# Reading a nanobody interface, mutant by mutant

The target is a DUF5666 domain-containing protein from Bacteria candidate phyla.

Target sequence: MTNTDKWEKVEMAPTWDFEESSEMIGTFIITEDKVGPNESKMHTFDVEGSIFGVWGNTVLDDRLKQVQPGDKAKIVYVGLEKSEKSGREYKNFEVYRSKKIGKSDES

Starting nanobody binder, numbered sequentially along the chain: QVQLVETGGGLVQPGGSLRLSCTASGFTFSNYLTTWYRQAPGKQRELVAVITNFRGKTNYTDSVRGRFTISRDNTKNMVYLQMNSLKPEDTAVYYCNVSNNKSWGQGTQVTVSS

Folding the sequences together gives this model.
């Protein structure tokens, strides 16, 4: 037998481009910490069968805390806002979660 | 061309266990985020579990957390789903997938019935 190595290109999942589409609707999968050279969070979603990453920031990270794996969520890029403390611009987002109907064990 | 093959399904009684295996040709699992999904008749495909590529971080939906375990064996290039304490609600066709793959395998049927 000849030794024939097979090589494949390693590709990262694409990130959602909120400049191209300000609204993303997808199922939340997982958050990874300290991703990339800036050690940002990466929030991973399933968008209609395709996997997309969403870069975190302080606003988005906080709003996603209430989203559980398997929840359908909508993330809307609202625009740039100015921090009162630093004067620097940051991206602002709104996050919506699909309501869970009839799933309560407390009652 | 990438193909995913799910195996290990079967008929099991409530409270039983099964281990599903995911194999693939044409790529190395440790380079990709790998998910398990399931689809029951008349329902949408739903997330079950995930394992990430580099650090192997896992996550689960609440319906399976504590009962199911996703794992990866890099020496065999395989991903597994260990399913314990199975319930009738777990009856579905189970699929694995990876972040860059655009087509699903045939899946493996899991049936939990007395």
């Amino acid at each position: 037998m000849t030794n024939t190595d097979k090589w494949e290109k390693v590709e990262m999942a694409p990130t959602w481009d909120f400049e191209e589409s300000s609204e993303m609707i997808g199922t939340f999968i997982i958050t990874e910490d300290k991703v990339g050279p800036n050690e940002s969070k990466m929030h991973t979603f399933d968008v209609e069968g395709s996997i997309f990453g969403v870069w975190g920031n302080t606003v988005l990270d906080d709003r996603l805390k209430q989203v559980q794996p398997g929840d359908k969520a909508k993330i809307v890029y609202v625009g740039l806002e100015k921090s009162e403390k630093s004067g620097r611009e940051y991206k602002n987002f709104e996050v919506y979660r699909s309501k869970k109907i009839g799933k309560s064990d407390e009652s | 061309q990438v193909q995913l093959v799910e195996t290990g399904g079967g008929l099991v009684q409530p409270g039983g266990s099964l281990r599903l295996s995911c194999t693939a040709s044409g790529f190395t699992f440790s380079n990709y985020l790998t998910t398990w999904y399931r689809q029951a008749p008349g329902k949408q495909r739903e997330l079950v579990a995930v394992i990430t590529n580099f650090r192997g971080k896992t996550n689960y939906t609440d319906s399976v957390r504590g009962r199911f375990t996703i794992s990866r064996d890099n020496t065999k290039n395989m991903v597994y789903l260990q399913m314990n304490s199975l319930k009738p609600e777990d009856t579905a066709v189970y699929y694995c997938n990876v972040s860059n793959n655009k087509s699903w395998g045939q899946g493996t049927q899991v049936t939990v019935s007395s």

All structures and outcomes here are computed predictions, not laboratory measurements.

## 1. Binder positions 28, 52 and 57

Is the mutant with Thr28 to Lys, Thr52 to Tyr and Lys57 to Met predicted to outperform the starting design? No, it underperforms badly and is dropped.

In CDR2, Thr52 originally hydrogen-bonds to target Glu32, Lys57 bonds to the backbone of target Thr31, and both rest on target Ile30. Thr28, in CDR1, only grazes target Glu8. The mutant cannot be placed reliably, so we can only suspect that tyrosine is too bulky or that lysine's amine is missed.

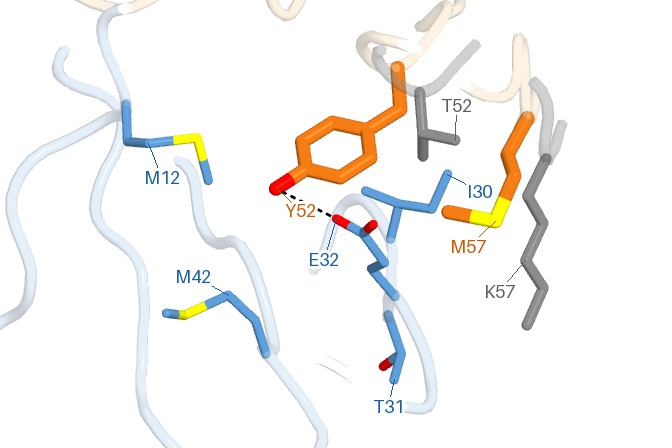
Thr52 to Tyr and Lys57 to Met near target Ile30, Thr31 and Glu32, with old side chains gray, new ones orange and target residues blue. Here and below, any dashes link polar atoms that lie close in one sampled model; the text counts only contacts that most of the models share.

## 2. Binder positions 28 and 59

Do Thr28 to Arg and Asn59 to Lys weaken the predicted interaction? Yes, they weaken it, and the starting design stays.

Arg28 gains a backbone hydrogen bond to target Glu8, and binder Thr35 now touches target Ile29. In CDR2, Lys59 keeps asparagine's packing on target Ile30 and Pro69 but loses its bond to the Ile29 backbone. A short amide may suit that strand better.

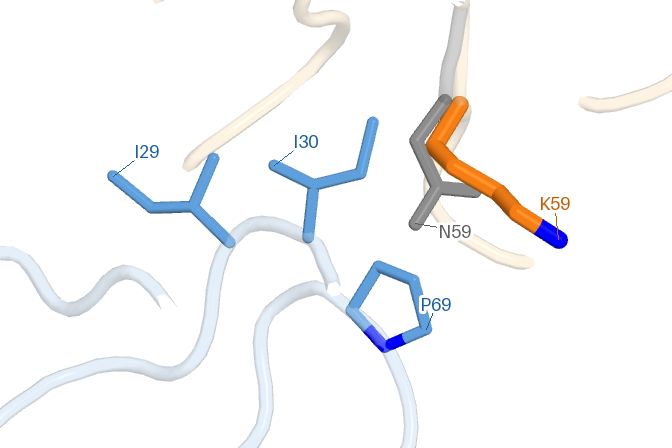
Asn59 to Lys beside target Ile29, Ile30 and Pro69.

## 3. Binder positions 99 and 100

Do Ser99 to Asp and Asn100 to Ser improve predicted binding? Yes, an improvement, and this mutant becomes the running best.

Both sit in CDR3. Asp99 only brushes target Glu11 and Ile51, whereas Ser99 lay against Ile51. But Ser100, replacing a residue with no stable contact, settles on target Ser50 and hydrogen-bonds to the Ile51 backbone. That attachment plausibly helps, though the mutations are not tested separately.

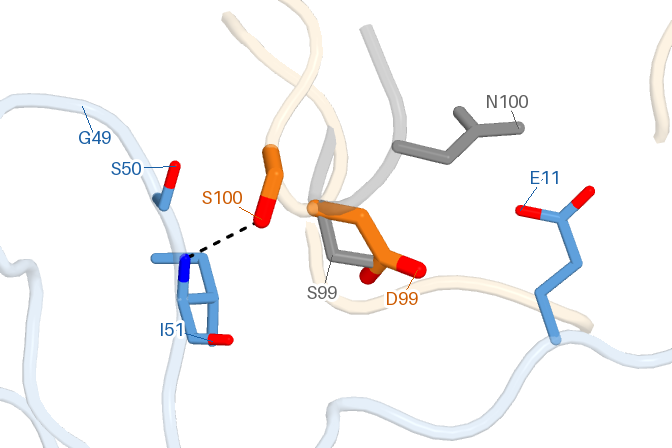
Ser99 to Asp and Asn100 to Ser near target Ser50 and Ile51, with the old binder laid onto the new pose.

## 4. Binder positions 27 and 32

Does the mutant with Phe27 to Arg and Tyr32 to His outperform the running best in predicted binding? Yes, it does, and both mutations carry forward.

In CDR1, Tyr32 by now only skims target Lys9 and Glu11, while His32 hydrogen-bonds to target Glu8. Position 27 hardly touches Glu8 before or after. The histidine bond may help, as may arginine's positive charge near an acidic loop.

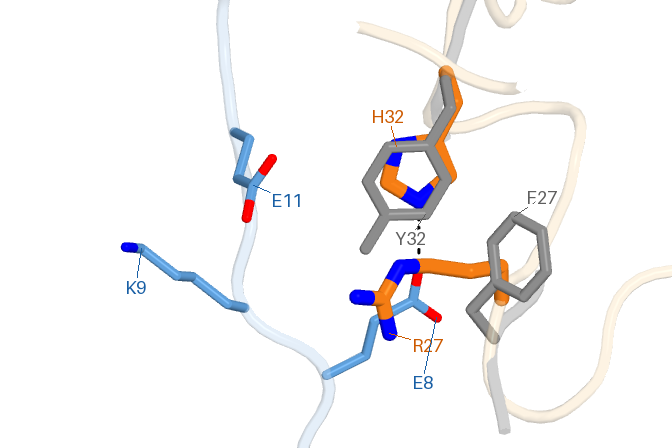
Phe27 to Arg and Tyr32 to His near target Glu8, Lys9 and Glu11.

## 5. Binder positions 50 and 100

Do Val50 to Thr and Ser100 to Gly weaken the modelled interaction? Yes, severely, so neither is kept.

Thr50 in CDR2 still meets target Ile29 and Ile30, but brings a hydroxyl to a greasy patch. Gly100 loses serine's bond to the target Ile51 backbone and only skirts that strand. Either change could be costly.

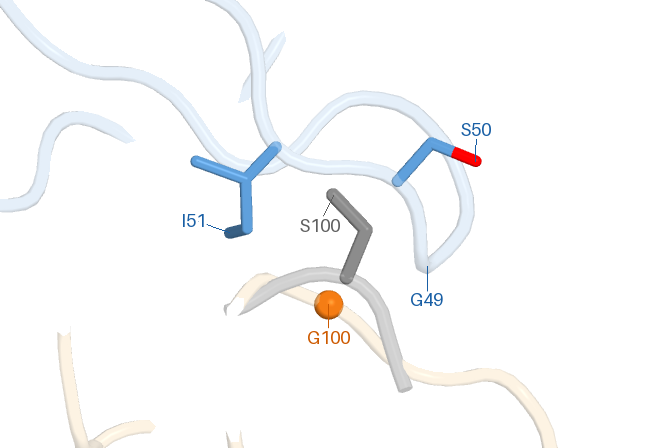
Ser100 to Gly beside target Gly49, Ser50 and Ile51.

## 6. Binder positions 59 and 102

Do Asn59 to Ile and Lys102 to Thr improve predicted binding? No, they bring a large regression and are discarded.

No trustworthy pose emerges, leaving only the old contacts to reason from. Isoleucine's side chain cannot make Asn59's bond to the target Ile29 backbone. Threonine may be too short to replace CDR3's Lys102, which lies on target Gly49 and bonds to Ser50.

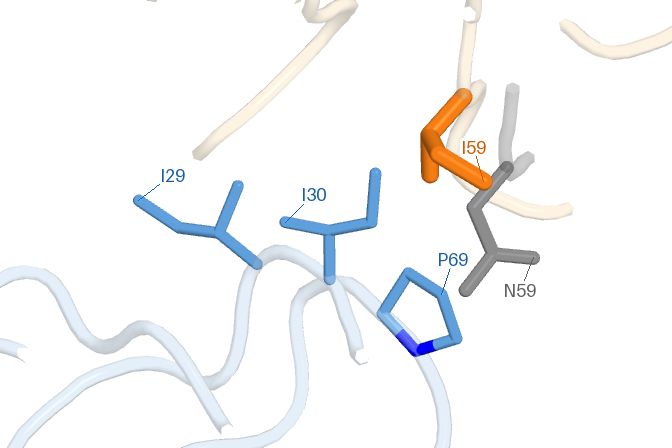
Asn59 to Ile near target Ile29, Ile30 and Pro69.

## 7. Binder positions 27 and 99

Is the mutant with Arg27 to Met and Asp99 to Tyr expected to outperform the running best? No, it falls far short and is set aside.

Met27 loses arginine's faint contact with target Glu8. Tyr99 reaches target Ala13 and Pro14, where aspartate merely grazed Ile51. Added packing is evidently no guarantee: the ring may disturb CDR3, or the lost charges may matter.

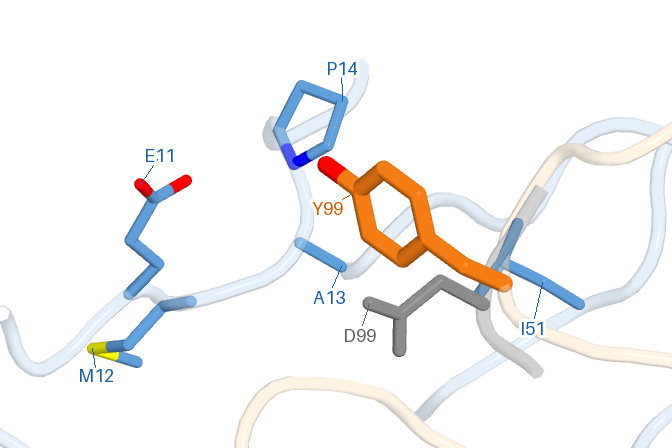
Asp99 to Tyr near target Ala13, Pro14 and Ile51.

## 8. Binder positions 26, 33 and 57

Do Gly26 to Ala, Leu33 to Val and Lys57 to Arg weaken the predicted interaction? Yes, greatly, and the running best stands.

In CDR1, position 26 stays at the fringe of target Glu8, while the shorter Val33 loses a light touch on target Thr44. Arg57 gives up lysine's bond to the target Thr31 backbone and most of its packing on Ile30 and Glu32. Keeping the charge does not preserve the fit.

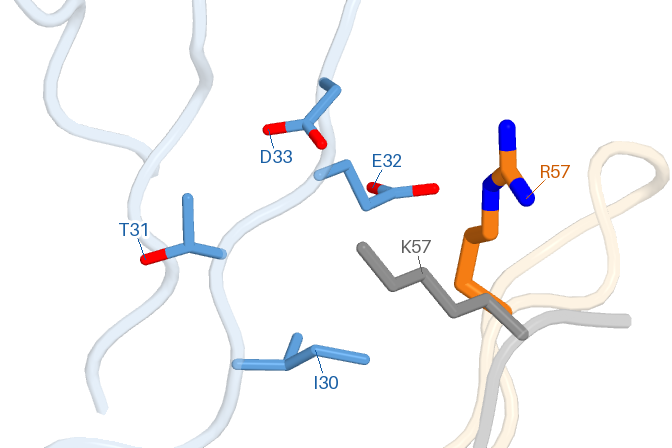
Lys57 to Arg beside target Ile30, Thr31 and Glu32.

## 9. Binder positions 26, 28 and 100

Do Gly26 to Phe, Thr28 to Asn and Ser100 to Arg improve modelled binding? No, this is a steep regression, and none is retained.

None of the new residues holds a lasting contact. Thr28's hydrogen bonds to target Glu8 disappear, as do those from Ser100 to target Ile51 and Lys102 to target Ser50. Asp99 now rests on Ile51, but CDR1 and CDR3 both seem to loosen.

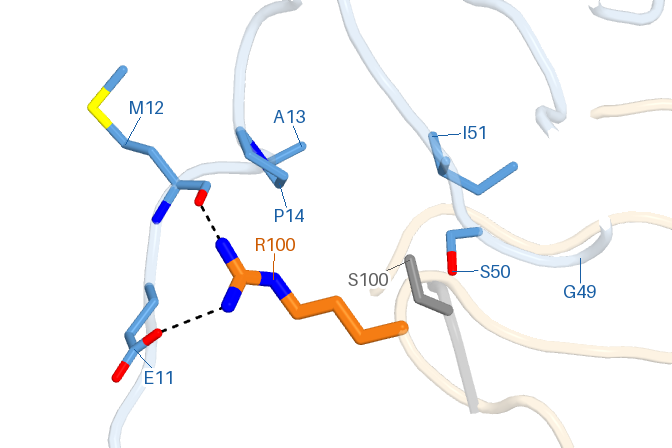
Ser100 to Arg near target Gly49, Ser50 and Ile51.

## 10. Binder positions 26 and 100

Does the mutant with Gly26 to Ser and Ser100 to Ala outperform the running best in the prediction? No, it does far worse and is dropped.

Ser26 leaves target Glu8, and Ala100, lacking a hydroxyl, lets go of target Ser50 and Ile51. Meanwhile binder Lys57 gains a salt bridge to target Asp33, and binder Arg55 loses one to target Glu32. The detached position 100 is a reasonable suspect.

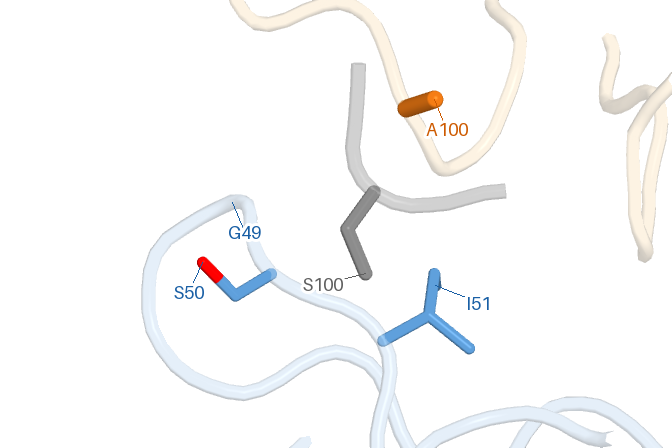
Ser100 to Ala beside target Gly49, Ser50 and Ile51.

## 11. Binder positions 29 and 100

Do Phe29 to Leu and Ser100 to Asn weaken the computed interaction? Yes, sharply, so the running best is unchanged.

Position 29, in CDR1, has no steady hold on the target either way. Asn100 keeps the bond to the target Ile51 backbone and sits against both Ser50 and Ile51. These contacts do not explain the loss.

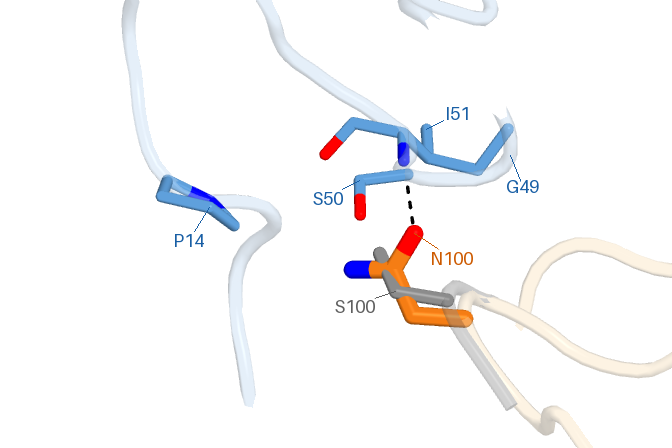
Ser100 to Asn near target Ser50 and Ile51.

## 12. Binder positions 50 and 99

Do Val50 to Trp and Asp99 to Ala improve predicted binding? No, they are a major step back, and neither carries forward.

The mutant finds no dependable placement. Val50 fits against target Ile29 and Ile30, where tryptophan may simply be too large. Asp99 scarcely touches target Ile51, but its replacement could also contribute.

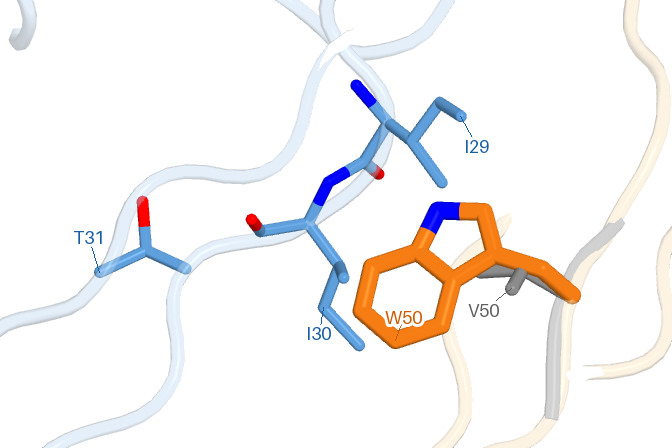
Val50 to Trp near target Ile29 and Ile30, with the mutant laid onto the earlier design's pose.

## 13. Binder positions 27 and 100

Is the mutant restoring Arg27 to Phe and Ser100 to Asn predicted to outperform the running best? No, it trails by a wide margin and is discarded.

Position 27 still only brushes target Glu8, and Asn100 again bonds to the target Ile51 backbone. With asparagine in another losing mutant, we may infer that the bond alone is insufficient and serine's small size matters too, though the accompanying mutations cloud this.

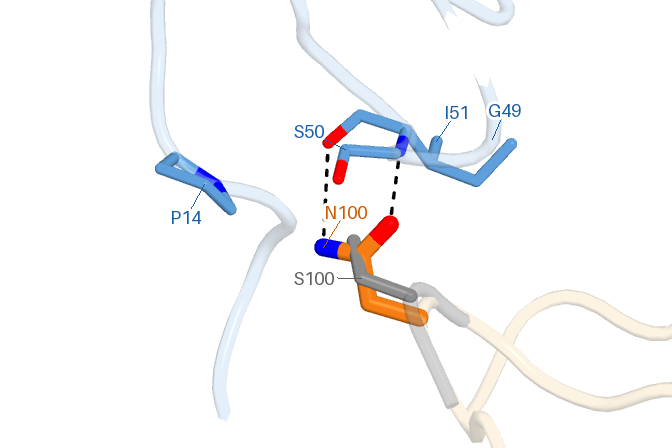
Ser100 to Asn beside target Gly49, Ser50 and Ile51.

## 14. Binder positions 52 and 55

Do Thr52 to His and Arg55 to Ile weaken the predicted interaction? Yes, drastically, and both are left behind.

The pose shifts. His52 bonds to target Glu32 but loses threonine's packing on Ile30. Ile55, also in CDR2, trades a salt bridge with Glu32 for simple packing, and a hydrocarbon is probably a poor partner for that carboxylate.

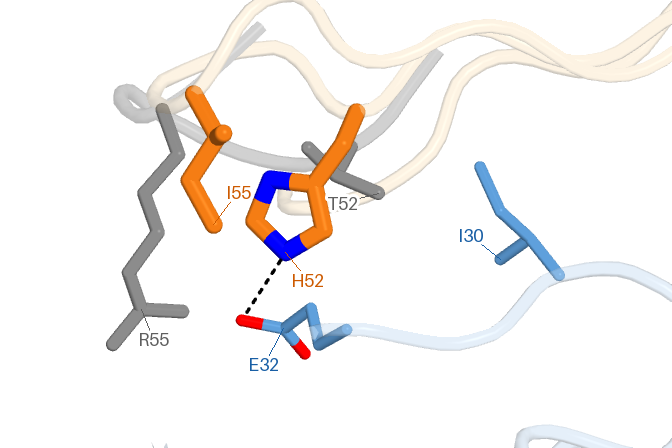
Thr52 to His and Arg55 to Ile near target Ile30 and Glu32.

## 15. Binder positions 27 and 102

Do Arg27 to Gln and Lys102 to Asn improve expected binding? No, the regression is large, and the running best holds.

Gln27, like arginine, hardly reaches target Glu8. Asn102 loses lysine's bond to target Ser50 and only grazes Gly49. Shorter reach may be responsible, or the removal of positive charge facing an acidic target.

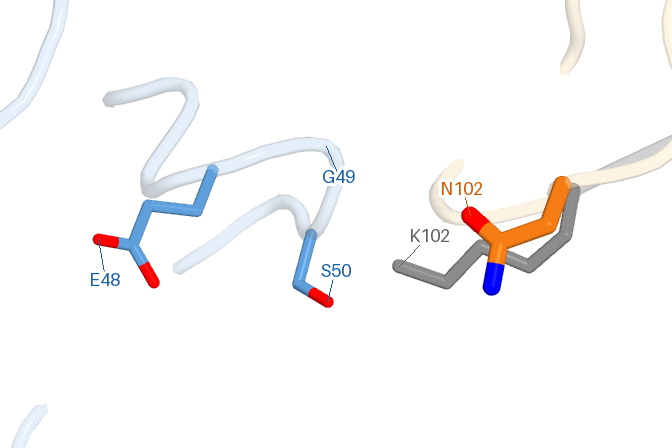
Lys102 to Asn near target Glu48, Gly49 and Ser50.

## 16. Binder positions 29, 32 and 52

Does the mutant with Phe29 to Arg, His32 to Tyr and Thr52 to Ser outperform the running best in modelled binding? Yes, it outperforms and takes over as the running best.

The binder shifts. Tyr32 exchanges histidine's bond to target Glu8 for one to Glu32, and lies against Glu32 and Met12. Ser52 also bonds to Glu32, replacing threonine's packing, while position 29 still makes no stable contact. Binder Leu33 now nestles against target Ile30, Thr44 and Ile51. This new seating seems to outweigh losing Arg55's salt bridge to target Glu32 and Leu47's contact with target Ile29, but no single mutation can take the credit.

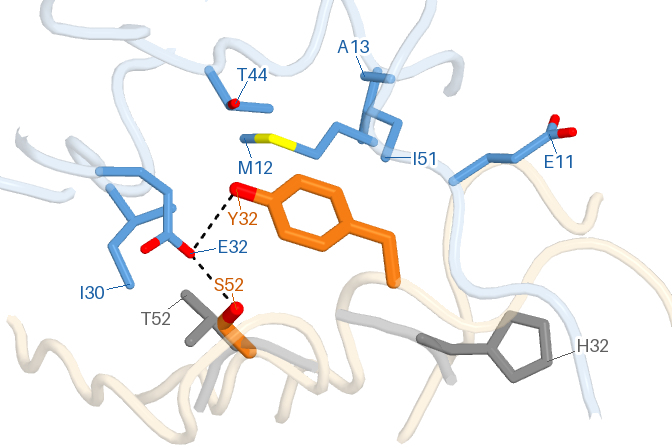
His32 to Tyr and Thr52 to Ser near target Met12, Ile30 and Glu32.

## 17. Binder positions 28 and 99

Do Thr28 to Ser and Asp99 to Gly weaken the predicted interaction? Yes, they weaken it and are not kept.

Position 28 is now off the target with either residue. Asp99 rests on target Ile51 in this pose, and glycine forfeits most of that contact while perhaps making CDR3 floppier. New bonds from binder Asn31 to the backbone of target Lys9 and Glu11 apparently do not compensate.

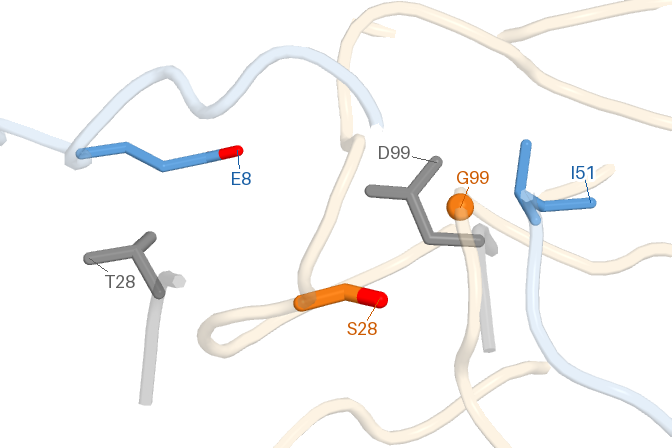
Thr28 to Ser and Asp99 to Gly with target Glu8 and Ile51.

## 18. Binder positions 32, 54 and 58

Do Tyr32 to Met, Phe54 to Tyr and Thr58 to Pro improve predicted binding? No, a regression, so the running best remains.

Met32 keeps target Met12 but loses Glu32. In CDR2, Tyr54 abandons phenylalanine's packing on both and just brushes target Val10, while position 58 still skims target Ile30. Binder Leu47 regains target Ile29, but Leu33 leaves target Ile30 and Thr44, and Asp99 leaves Ile51. The original aromatic pair may help hold this pose.

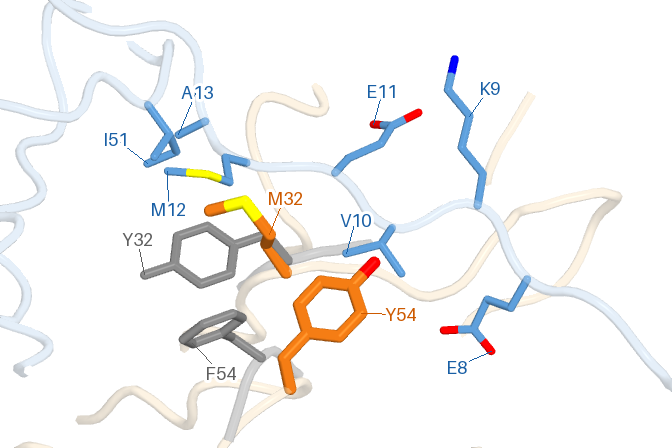
Tyr32 to Met and Phe54 to Tyr near target Val10 and Met12.

## What this target wants from a binder

The overall best is mutant 16: QVQLVETGGGLVQPGGSLRLSCTASGRTRSNYLTTWYRQAPGKQRELVAVISNFRGKTNYTDSVRGRFTISRDNTKNMVYLQMNSLKPEDTAVYYCNVDSNKSWGQGTQVTVSS

It carries Phe27 to Arg, Phe29 to Arg, Thr52 to Ser, Ser99 to Asp and Asn100 to Ser. It is predicted to bind far better than the start, with a confidently modelled interface.

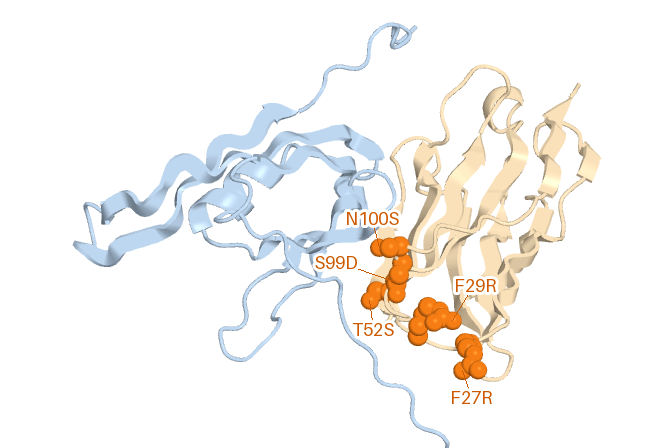
The final complex, with the target pale blue, the binder pale orange and side chains that differ from the start as orange spheres.

Because mutations always come in groups, these preferences are inferences. The predictions favor medium-sized hydrophobic residues, binder Leu33 and Val50, over target Ile29 and Ile30. In the framework, Leu47 covers target Pro69 and Gly70, and Tyr37 bonds to target Asp46. Around target Met12 and Glu32, they favor aromatic Tyr32 and Phe54, with a small hydroxyl residue at binder position 52.

They also favor polar residues that reach the target's backbone: Asn59 to Ile29, Lys57 to Thr31, Arg55 to Asp33 and Lys34, and Ser100 to Ile51. Lys57 adds a salt bridge to target Asp33. Asp99 and Lys102 support CDR3 at target Ile51 and Ser50, and Asn31 bonds to target Glu8.

The predictions disfavor bulky rings at binder positions 50, 52 and 99, a polar residue at 50, and every replacement tried for Lys57, Asn59, Ser100 or Lys102, even those that keep the charge or the hydrogen bond.